# Notebook: Edits to a Minibinder for an Oceanotoga HD-Superfamily Hydrolase

The target is an HD superfamily hydrolase involved in NAD metabolism, from Oceanotoga.

Target sequence: MNEIDFIKKEIEENLSERRLKHVYSVKDYIEKLSKIFSLDSKKCEIAALGHDIFREKNSKTLMEQAKKYKLNLKMYEINYPLLLHGKIAALYLKEKYELDEEIYQAIYYHTSGCINSNDITKALVISDSAEQTRDYKGVEELRKISEKSLDEAYNYVMKGKITYALKNRLLILDETIEYWNKHVLEVQI

Starting binder sequence: GRLSPFFESITLDDEDLVAARLYYFYVNGPEGEDAEVIRALFQAFQDAEGEEQYEVLEAFVEFANE

Modelled complex:
């Protein structure tokens, strides 16, 4: 059984039908991006299929995995362990399959984004926000941008995470702010 | 609704956003009887796996919109 077939079996056994629909919709979206931007389609598929493997685990299980992998936890991750699901998925898959570093980064940081993102990471973050089941204000604009520029679409998602959080008084993840500050500092006037 | 001053409506198509809202109200929400319901919903969400996570968010949305 190849790597992709094994991951498919694992998510089909462990995820609800609703979460599986999201995961396969992300896979379809990232496949489209891989063709437009000439990305490694196998890496994109593995990143999409693997990114939510821990998404439906309870907080006790997530904290046990965080201890196993000796993760340094932020205060908000201790209080809301579901935020760890990407980091734990990346570590789990790396332990099982010698995961490529680009795929590892993509899954590890898919919820927050990160500074120095590789193109698989950008494609996954975009696809997670733009896949066909999404129906928030701005999703059609993101889809349009994503067909033209990977970097502009990624910036649109990261800006959207921050503006939505501010508007709704929600937590902003550290990596999301670090990316945005670095992005702004790199823009030349 | 009970929590309607904070949002007009939400749909479960945005599970991550609904969960973030539940966390927000757990930390910063109302006092009294409504706070007890929010704490119970948040604890239930923390304990839930699979489809139960969605069911807890459904209950939160119904409570918030009452």
């Amino acid at each position: 059984m190849n790597e992709i077939d094994f991951i498919k079996k694992e998510i089909e056994e462990n995820l609800s039908e609703r979460r599986l629909k999201h995961v396969y919709s992300v896979k379809d979206y990232i496949e489209k991006l891989s063709k437009i931007f000439s990305l490694d389609s196998k890496k994109c598929e593995i990143a999409a299929l693997g990114h939510d493997i821990f998404r439906e685990k309870n907080s006790k299980t997530l904290m046990e995995q965080a201890k196993k992998y000796k993760l340094n936890l932020k205060m908000y991750e201790i209080n809301y362990p579901l935020l760890l699901h990407g980091k734990i998925a990346a570590l789990y898959l790396k332990e099982k399959y010698e995961l490529d570093e680009e795929i590892y980064q993509a899954i590890y940081y898919h919820t927050s984004g990160c500074i120095n993102s590789n193109d698989i990471t950008k494609a996954l973050v975009i696809s997670d926000s733009a896949e066909q089941t999404r129906d928030y204000k701005g999703v059609e604009e993101l889809r349009k941008i994503s067909e033209k520029s990977l970097d502009e679409a990624y910036n649109y998602v990261m800006k959207g995470k921050i503006t939505y959080a501010l508007k709704n008084r929600l937590l902003i993840l550290d990596e999301t702010i670090e990316y945005w500050n670095k992005h702004v500092l790199e823009v030349q006037i | 609704g009970r929590l309607s001053p904070f949002f007009e409506s939400i749909t479960l198509d945005d599970e991550d956003l609904v969960a973030a809202r539940l966390y927000y109200f757990y930390v910063n929400g109302p006092e009294g009887e409504d706070a007890e319901v929010i704490r119970a919903l948040f604890q239930a969400f923390q304990d839930a796996e699979g489809e139960e996570q969605y069911e807890v968010l459904e209950a939160f949305v119904e409570f918030a919109n009452e």

Every structure and every outcome below was computed, and no binding was measured.

## D14P and G50A

Regarding the target, the D14P, G50A mutant was predicted to be a far worse binder than the current lead, here the starting design, which was kept. Both binder residues sit in loops. D14 had no steady contact with the target, while G50 paired backbone to backbone with the target's E56. The model could not place the mutant reliably, so the fate of that pairing is unknown. Proline's rigid ring may have disturbed the loop at 14, but the two edits cannot be separated.

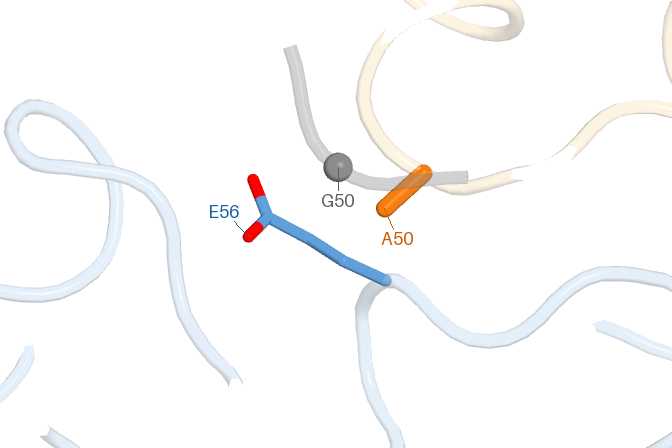
Close-up of G50A near the target's E56, with the old side chain in gray, the new one in orange and the target in blue. Dashes in these pictures mark polar contacts in a single prediction; the description keeps to bonds found in a majority of the models.

## Q46M and E49R

The likely effect of Q46M with E49R was a predicted weakening of binding, so neither was carried forward. On helix 2, Q46 hydrogen-bonded to the target's S59 through both its side chain and its backbone. M46 kept the backbone bonds and added packing on P81, but lost the side-chain bond. In the next loop, E49 had packed on K57 and N58 and hydrogen-bonded to N58; R49 only packed on N58. Elsewhere, binder E51 lost its salt bridge with R18, while Y54 gained a hydrogen bond to E56. One plausible reason is that the new side chains gave up polar contacts that the added packing did not replace.

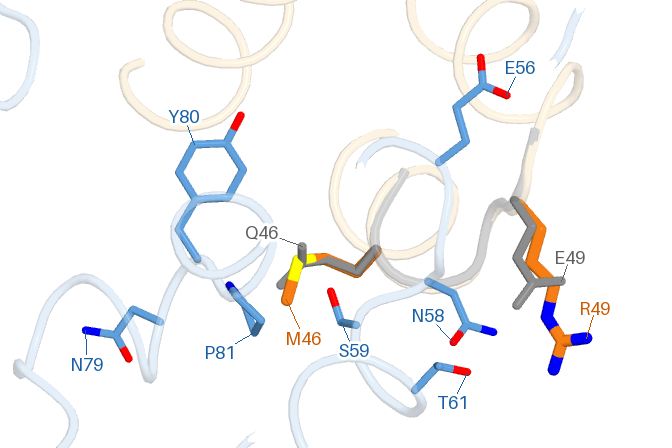
Close-up of Q46M and E49R, with target residues E56, N58, S59, T61, N79, Y80 and P81.

## L17E and E51D

The modeled complex suggested that L17E with E51D, versus the current lead, tightened binding to the target, and the pair became part of the new lead. L17, on helix 1, had only packed on the target's Y164. E17 kept that packing and added a hydrogen bond, and the binder's R21 gained one to Y164 as well. At the start of helix 3, D51 kept E51's salt bridge with R18, though its negative charge now lay close to the target's E56. The polar partner for Y164 probably helped, but the share owed to each edit is unknown.

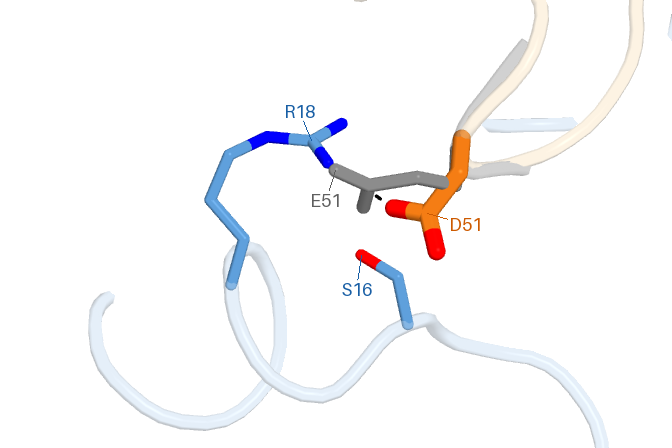
Close-up of E51D, with target residues S16 and R18.

## D13F, E15S, R21E and F42A

According to the structural model, the combination of D13F, E15S, R21E and F42A greatly decreased binding to the target, and the lead stayed as it was. Loop residue D13 had sat near the target's D135, a like charge. On helix 1, E15 bridged R18 and R19, and R21 hydrogen-bonded to Y164 and N168. F42, on helix 2, made only slight contact with N79. No dependable pose emerged for the mutant, so its new contacts cannot be read. Swapping E15 for neutral serine removes a negative charge facing two arginines, which may be part of the cause.

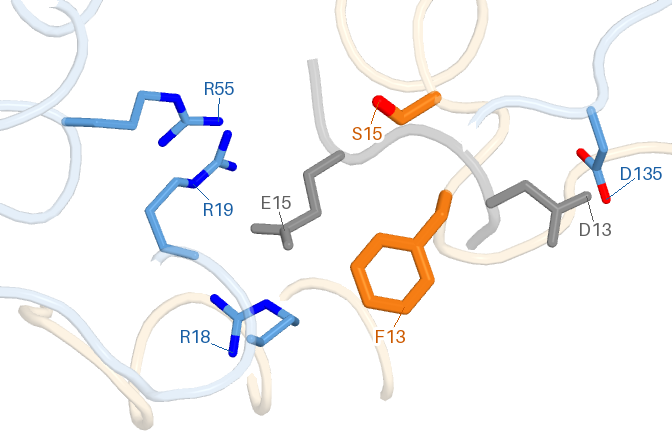
Close-up of D13F and E15S, laid onto the earlier design's pose, with target residues R18, R19, R55 and D135.

## A19M, A48E, G50Y and Q53R

Regarding the target, the A19M, A48E, G50Y, Q53R mutant was predicted to be a far worse binder than the current lead, which was retained. A19 on helix 1 and A48 in the loop after helix 2 had each made only light contact, with Y80 and with E56, K57 and N58 respectively. G50 held its backbone pairing with E56. Q53, on helix 3, hydrogen-bonded to R55 and to the backbone of K57, and packed on E56. The mutant's pose was too uncertain to interpret. Arginine at 53 would bring positive charge toward the target's R55, a possible but unproven contributor.

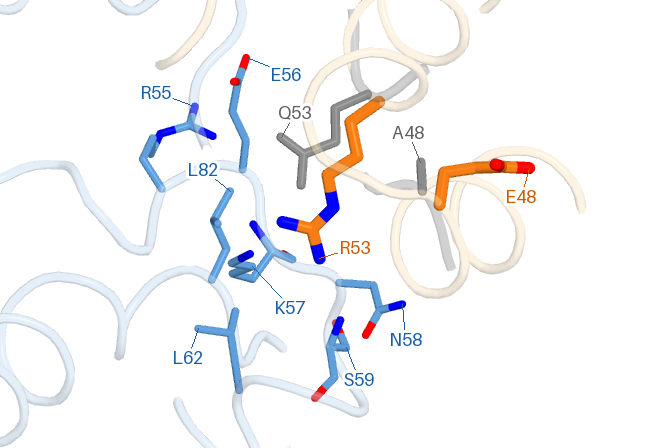
Close-up of Q53R and A48E, laid onto the earlier design's pose, with target residues R55, E56, K57, N58, S59, L62 and L82.

## E15I and A20V

The likely effect of E15I with A20V was that binding got weaker, as predicted by the model, and the lead was unchanged. Both positions are on helix 1. E15 had bridged R18 and R19; I15 merely grazed R19. V20 packed on the target's L170, just as A20 had. The surrounding charges also shifted: D16 picked up salt bridges with R19 and R134, while D14 lost its bridge to R134 and D51 lost its bridge to R18. Since isoleucine carries no charge to pair with arginine, the loss at 15 is a reasonable suspect.

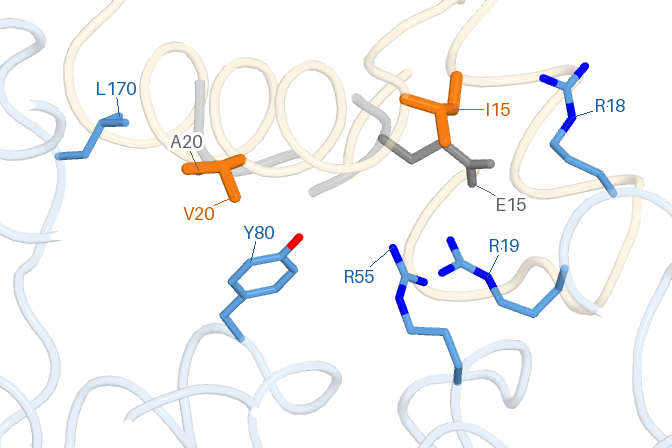
Close-up of E15I and A20V, with target residues R18, R19, R55, Y80 and L170.

## F7Y, A20N, R21K and Y24W

The modeled complex suggested that F7Y, A20N, R21K and Y24W together, versus the current lead, tightened binding to the target. All four were carried forward. In the loop before helix 1, F7 had no steady contact; Y7 packed on N168 and hydrogen-bonded to its backbone. On helix 1, N20 kept A20's packing on L170 and added hydrogen bonds to Y80. K21 kept the bond to Y164, lost the one to N168, and packed on N168 and L170. W24 held Y24's packing on R169, extended it to L170, and hydrogen-bonded to the backbone of R169. The added polar and aromatic contacts probably helped, though no single edit can take the credit.

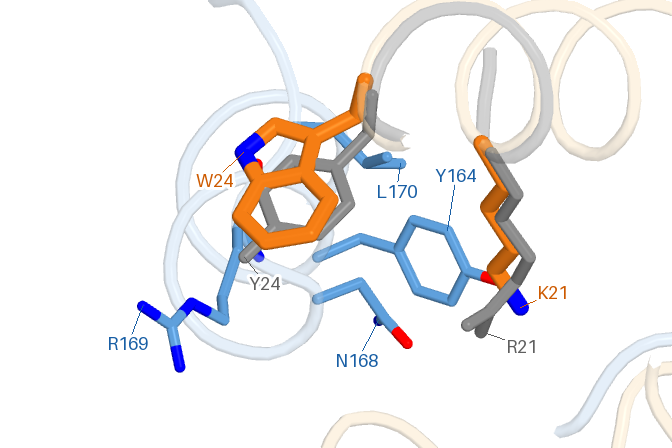
Close-up of R21K and Y24W, with target residues Y164, N168, R169 and L170.

## E15Q, Y23L, G50N and Q53Y

According to the structural model, E15Q, Y23L, G50N and Q53Y together greatly decreased binding to the target, so the lead remained in place. The edits touched E15's bridges to R18 and R19, Y23's packing on N79 and Y80 from helix 1, G50's pairing with E56, and Q53's bonds to R55 and K57. The mutant had no reliable pose to show what replaced them. Glutamine is close to glutamate in size but neutral, so the loss of charge facing the arginines is one likely factor among several.

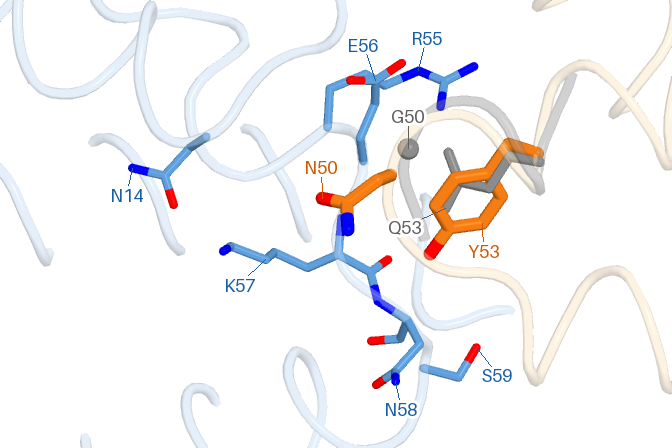
Close-up of Q53Y and G50N, laid onto the earlier design's pose, with target residues N14, R55, E56, K57, N58 and S59.

## D16K, A19G, E49R and Q53E

Regarding the target, the D16K, A19G, E49R, Q53E mutant was predicted to be a far worse binder than the current lead, and none of its edits was kept. D16, on helix 1, had formed a salt bridge with the target's R55. A19 lightly touched Y80, E49 held K57 and N58, and Q53 bonded to R55 and K57. Once more the model offered no trustworthy placement. Lysine at 16 would set positive charge against R55, a likely penalty, but the other edits may have mattered too.

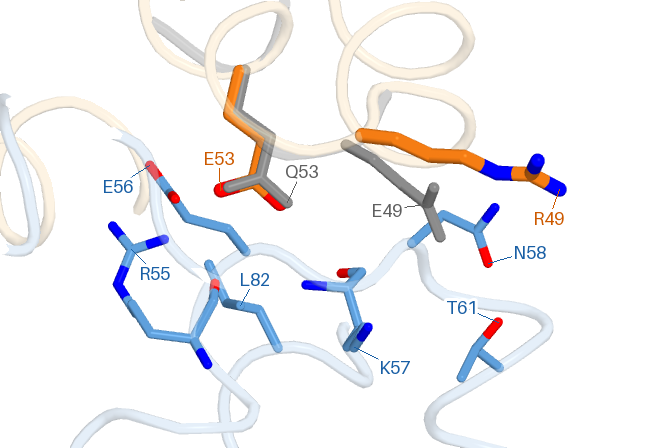
Close-up of E49R and Q53E, laid onto the earlier design's pose, with target residues R55, E56, K57, N58, T61 and L82.

## E17K and Q53L

The likely effect of E17K with Q53L was a large predicted loss of binding, and the lead stood. K17 still packed on the target's Y164 but lost E17's hydrogen bond to it. L53 still packed on E56 but lost Q53's bonds to R55 and to the backbone of K57. F42 also stopped packing on Y80, and E49 on K57. Leucine's side chain cannot hydrogen-bond, which fits the losses around 53, though the two edits were not tested apart.

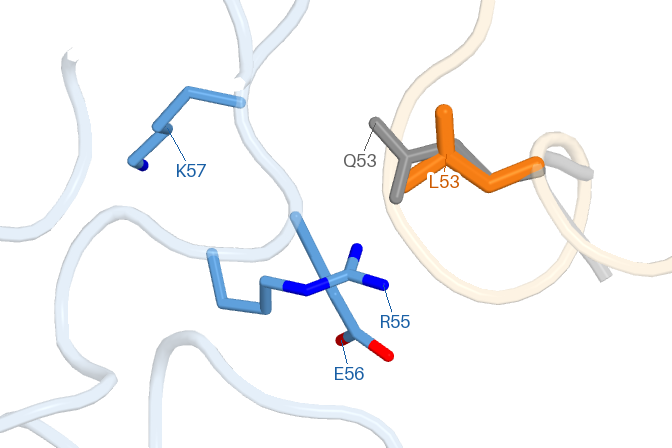
Close-up of Q53L, with target residues R55, E56 and K57.

## F6H and Y54P

The modeled complex suggested that F6H with Y54P, versus the current lead, greatly loosened binding to the target, so both were dropped. Loop residue F6 had packed on R169, and H6 scarcely reached it. On helix 3, P54 still packed on R18, as Y54 had. Further away, N20 lost its backbone hydrogen bond to Y80 and K21 its packing on N168. Proline fits poorly within a helix, so a disturbed helix 3 may have contributed.

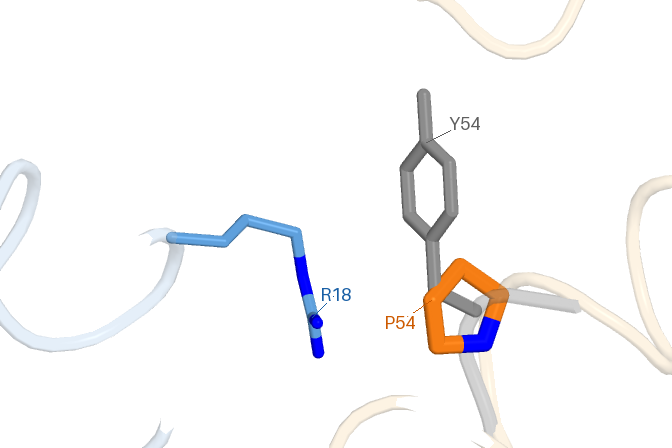
Close-up of Y54P, with target residue R18.

## F25L and E52K

According to the structural model, F25L with E52K increased binding to the target, and the pair was carried into the new lead. Neither F25 on helix 1 nor E52 on helix 3 had a steady contact with the target, and neither did L25 or K52. The contacts therefore do not explain the gain.

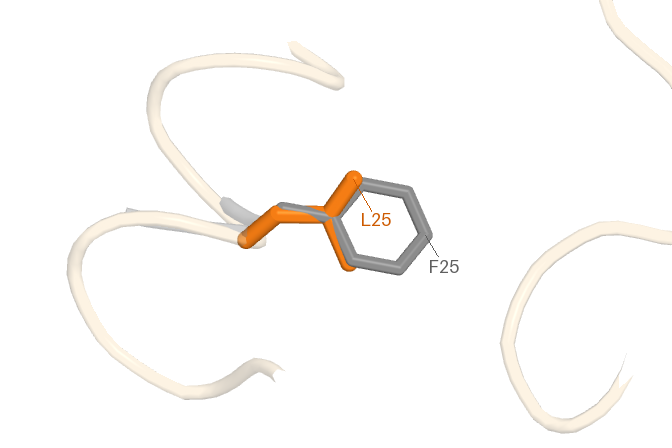
Close-up of F25L, with no target residue close enough to be drawn.

## Y7M and D47H

Regarding the target, the Y7M, D47H mutant was predicted to be a worse binder than the current lead, which was kept. M7 lost all steady contact, giving up Y7's packing on N168 and its hydrogen bond to that residue's backbone. At the end of helix 2, H47 touched N58 as lightly as D47 had. D16 gained a salt bridge with R19. The lost contacts at 7 are the likelier cause, since methionine's side chain lacks tyrosine's hydroxyl.

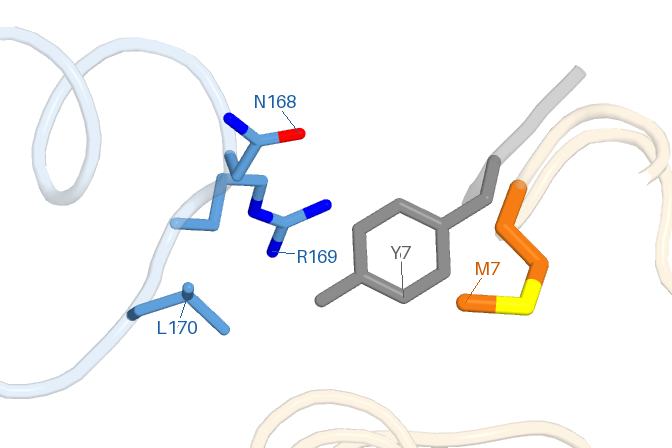
Close-up of Y7M, with target residues N168, R169 and L170.

## F42Y and Y54H

The likely effect of F42Y with Y54H was that binding got weaker, again only a prediction, and the lead did not change. Y42 exchanged F42's packing on Y80 for a hydrogen bond to the backbone of N79. Q46 lost its own bond to that backbone. H54 kept the packing on R18 and added a hydrogen bond, yet E15 no longer packed on R18. New bonds thus came with losses nearby, which may explain the result.

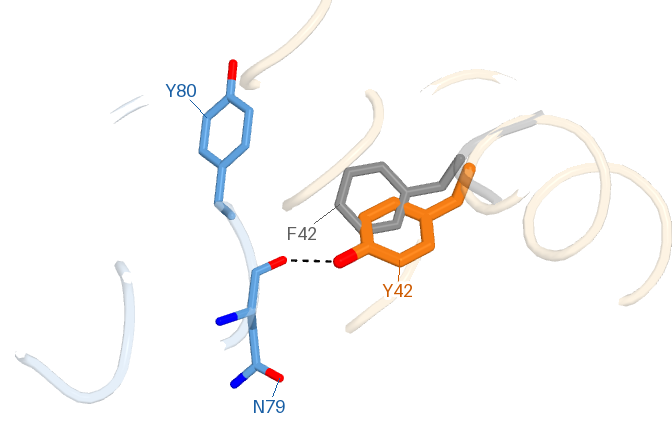
Close-up of F42Y, with target residues N79 and Y80.

## P5E and F6Y

The modeled complex suggested that P5E with F6Y, versus the current lead, left binding to the target about the same, and the lead was retained. Both loop positions made only marginal contact with R169 before and after, which fits the small effect.

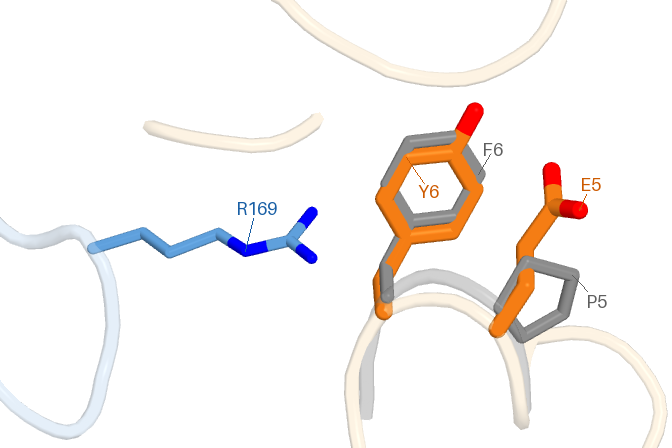
Close-up of F6Y and P5E, with target residue R169.

## Y23S and G50A

According to the structural model, Y23S with G50A greatly decreased binding to the target, so neither was adopted. S23 still packed on Y80 but lost N79. A50 kept the backbone pairing with E56 and added packing on it. Serine is much smaller than tyrosine and has no aromatic ring, so the reduced contact at 23 is a plausible cause, though G50A cannot be cleared.

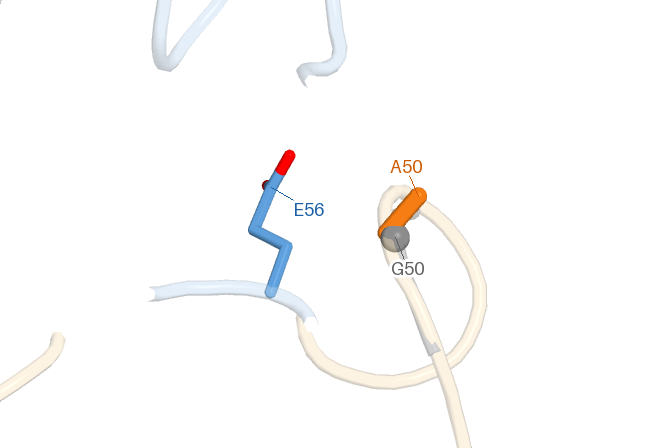
Close-up of G50A, with target residue E56.

## The best design

The best design overall was the lead set by F25L and E52K, which also carries L17E, E51D, F7Y, A20N, R21K and Y24W. It was predicted to bind far better than the starting design.

Final binder sequence: GRLSPFYESITLDDEDEVANKLYWLYVNGPEGEDAEVIRALFQAFQDAEGDKQYEVLEAFVEFANE

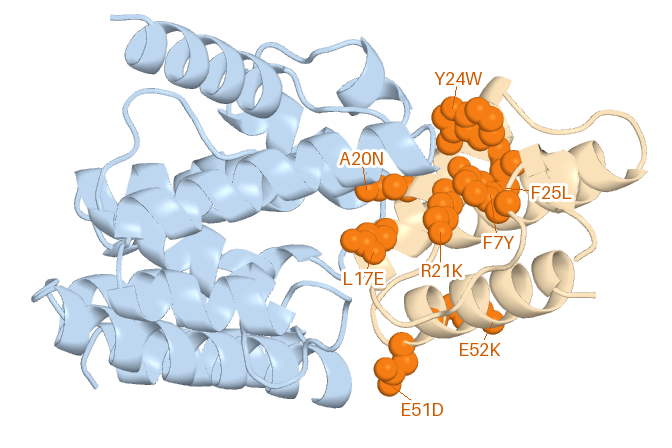
The whole final complex, with the target in pale blue, the binder in pale orange, and side chains that differ from the start as orange spheres.

## What this target wants from a binder

The predictions favor negative charge facing the target's arginines: E15 toward R18 and R19, D16 toward R55, and D51 toward R18. Every neutral replacement tried at 15, and lysine at 16, came in a mutant predicted to bind less well, always beside other edits.

They also favor side chains that can hydrogen-bond where the surface is polar: E17 to Y164, N20 to Y80, Q46 to S59 and Q53 to R55 and K57. Arginine, tyrosine, glutamate and leucine at 53 all came in mutants predicted to be much worse, again never alone.

Aromatic residues suit 7, 23, 24 and 42, where they pack on N168, on N79 and Y80, on R169 and L170, and on Y80. At 42, phenylalanine is favored over tyrosine, with some doubt. Y54, packed on R18, is also best left alone.

G50 is best kept: alanine, tyrosine and asparagine there all came in mutants with much poorer predicted binding, though never alone. E49R is likewise best avoided, with the same doubt. Position 6 looks tolerant of tyrosine but perhaps not of histidine. Finally, F25L and E52K are a reminder that a predicted gain can arise away from the interface, for reasons the contacts do not show.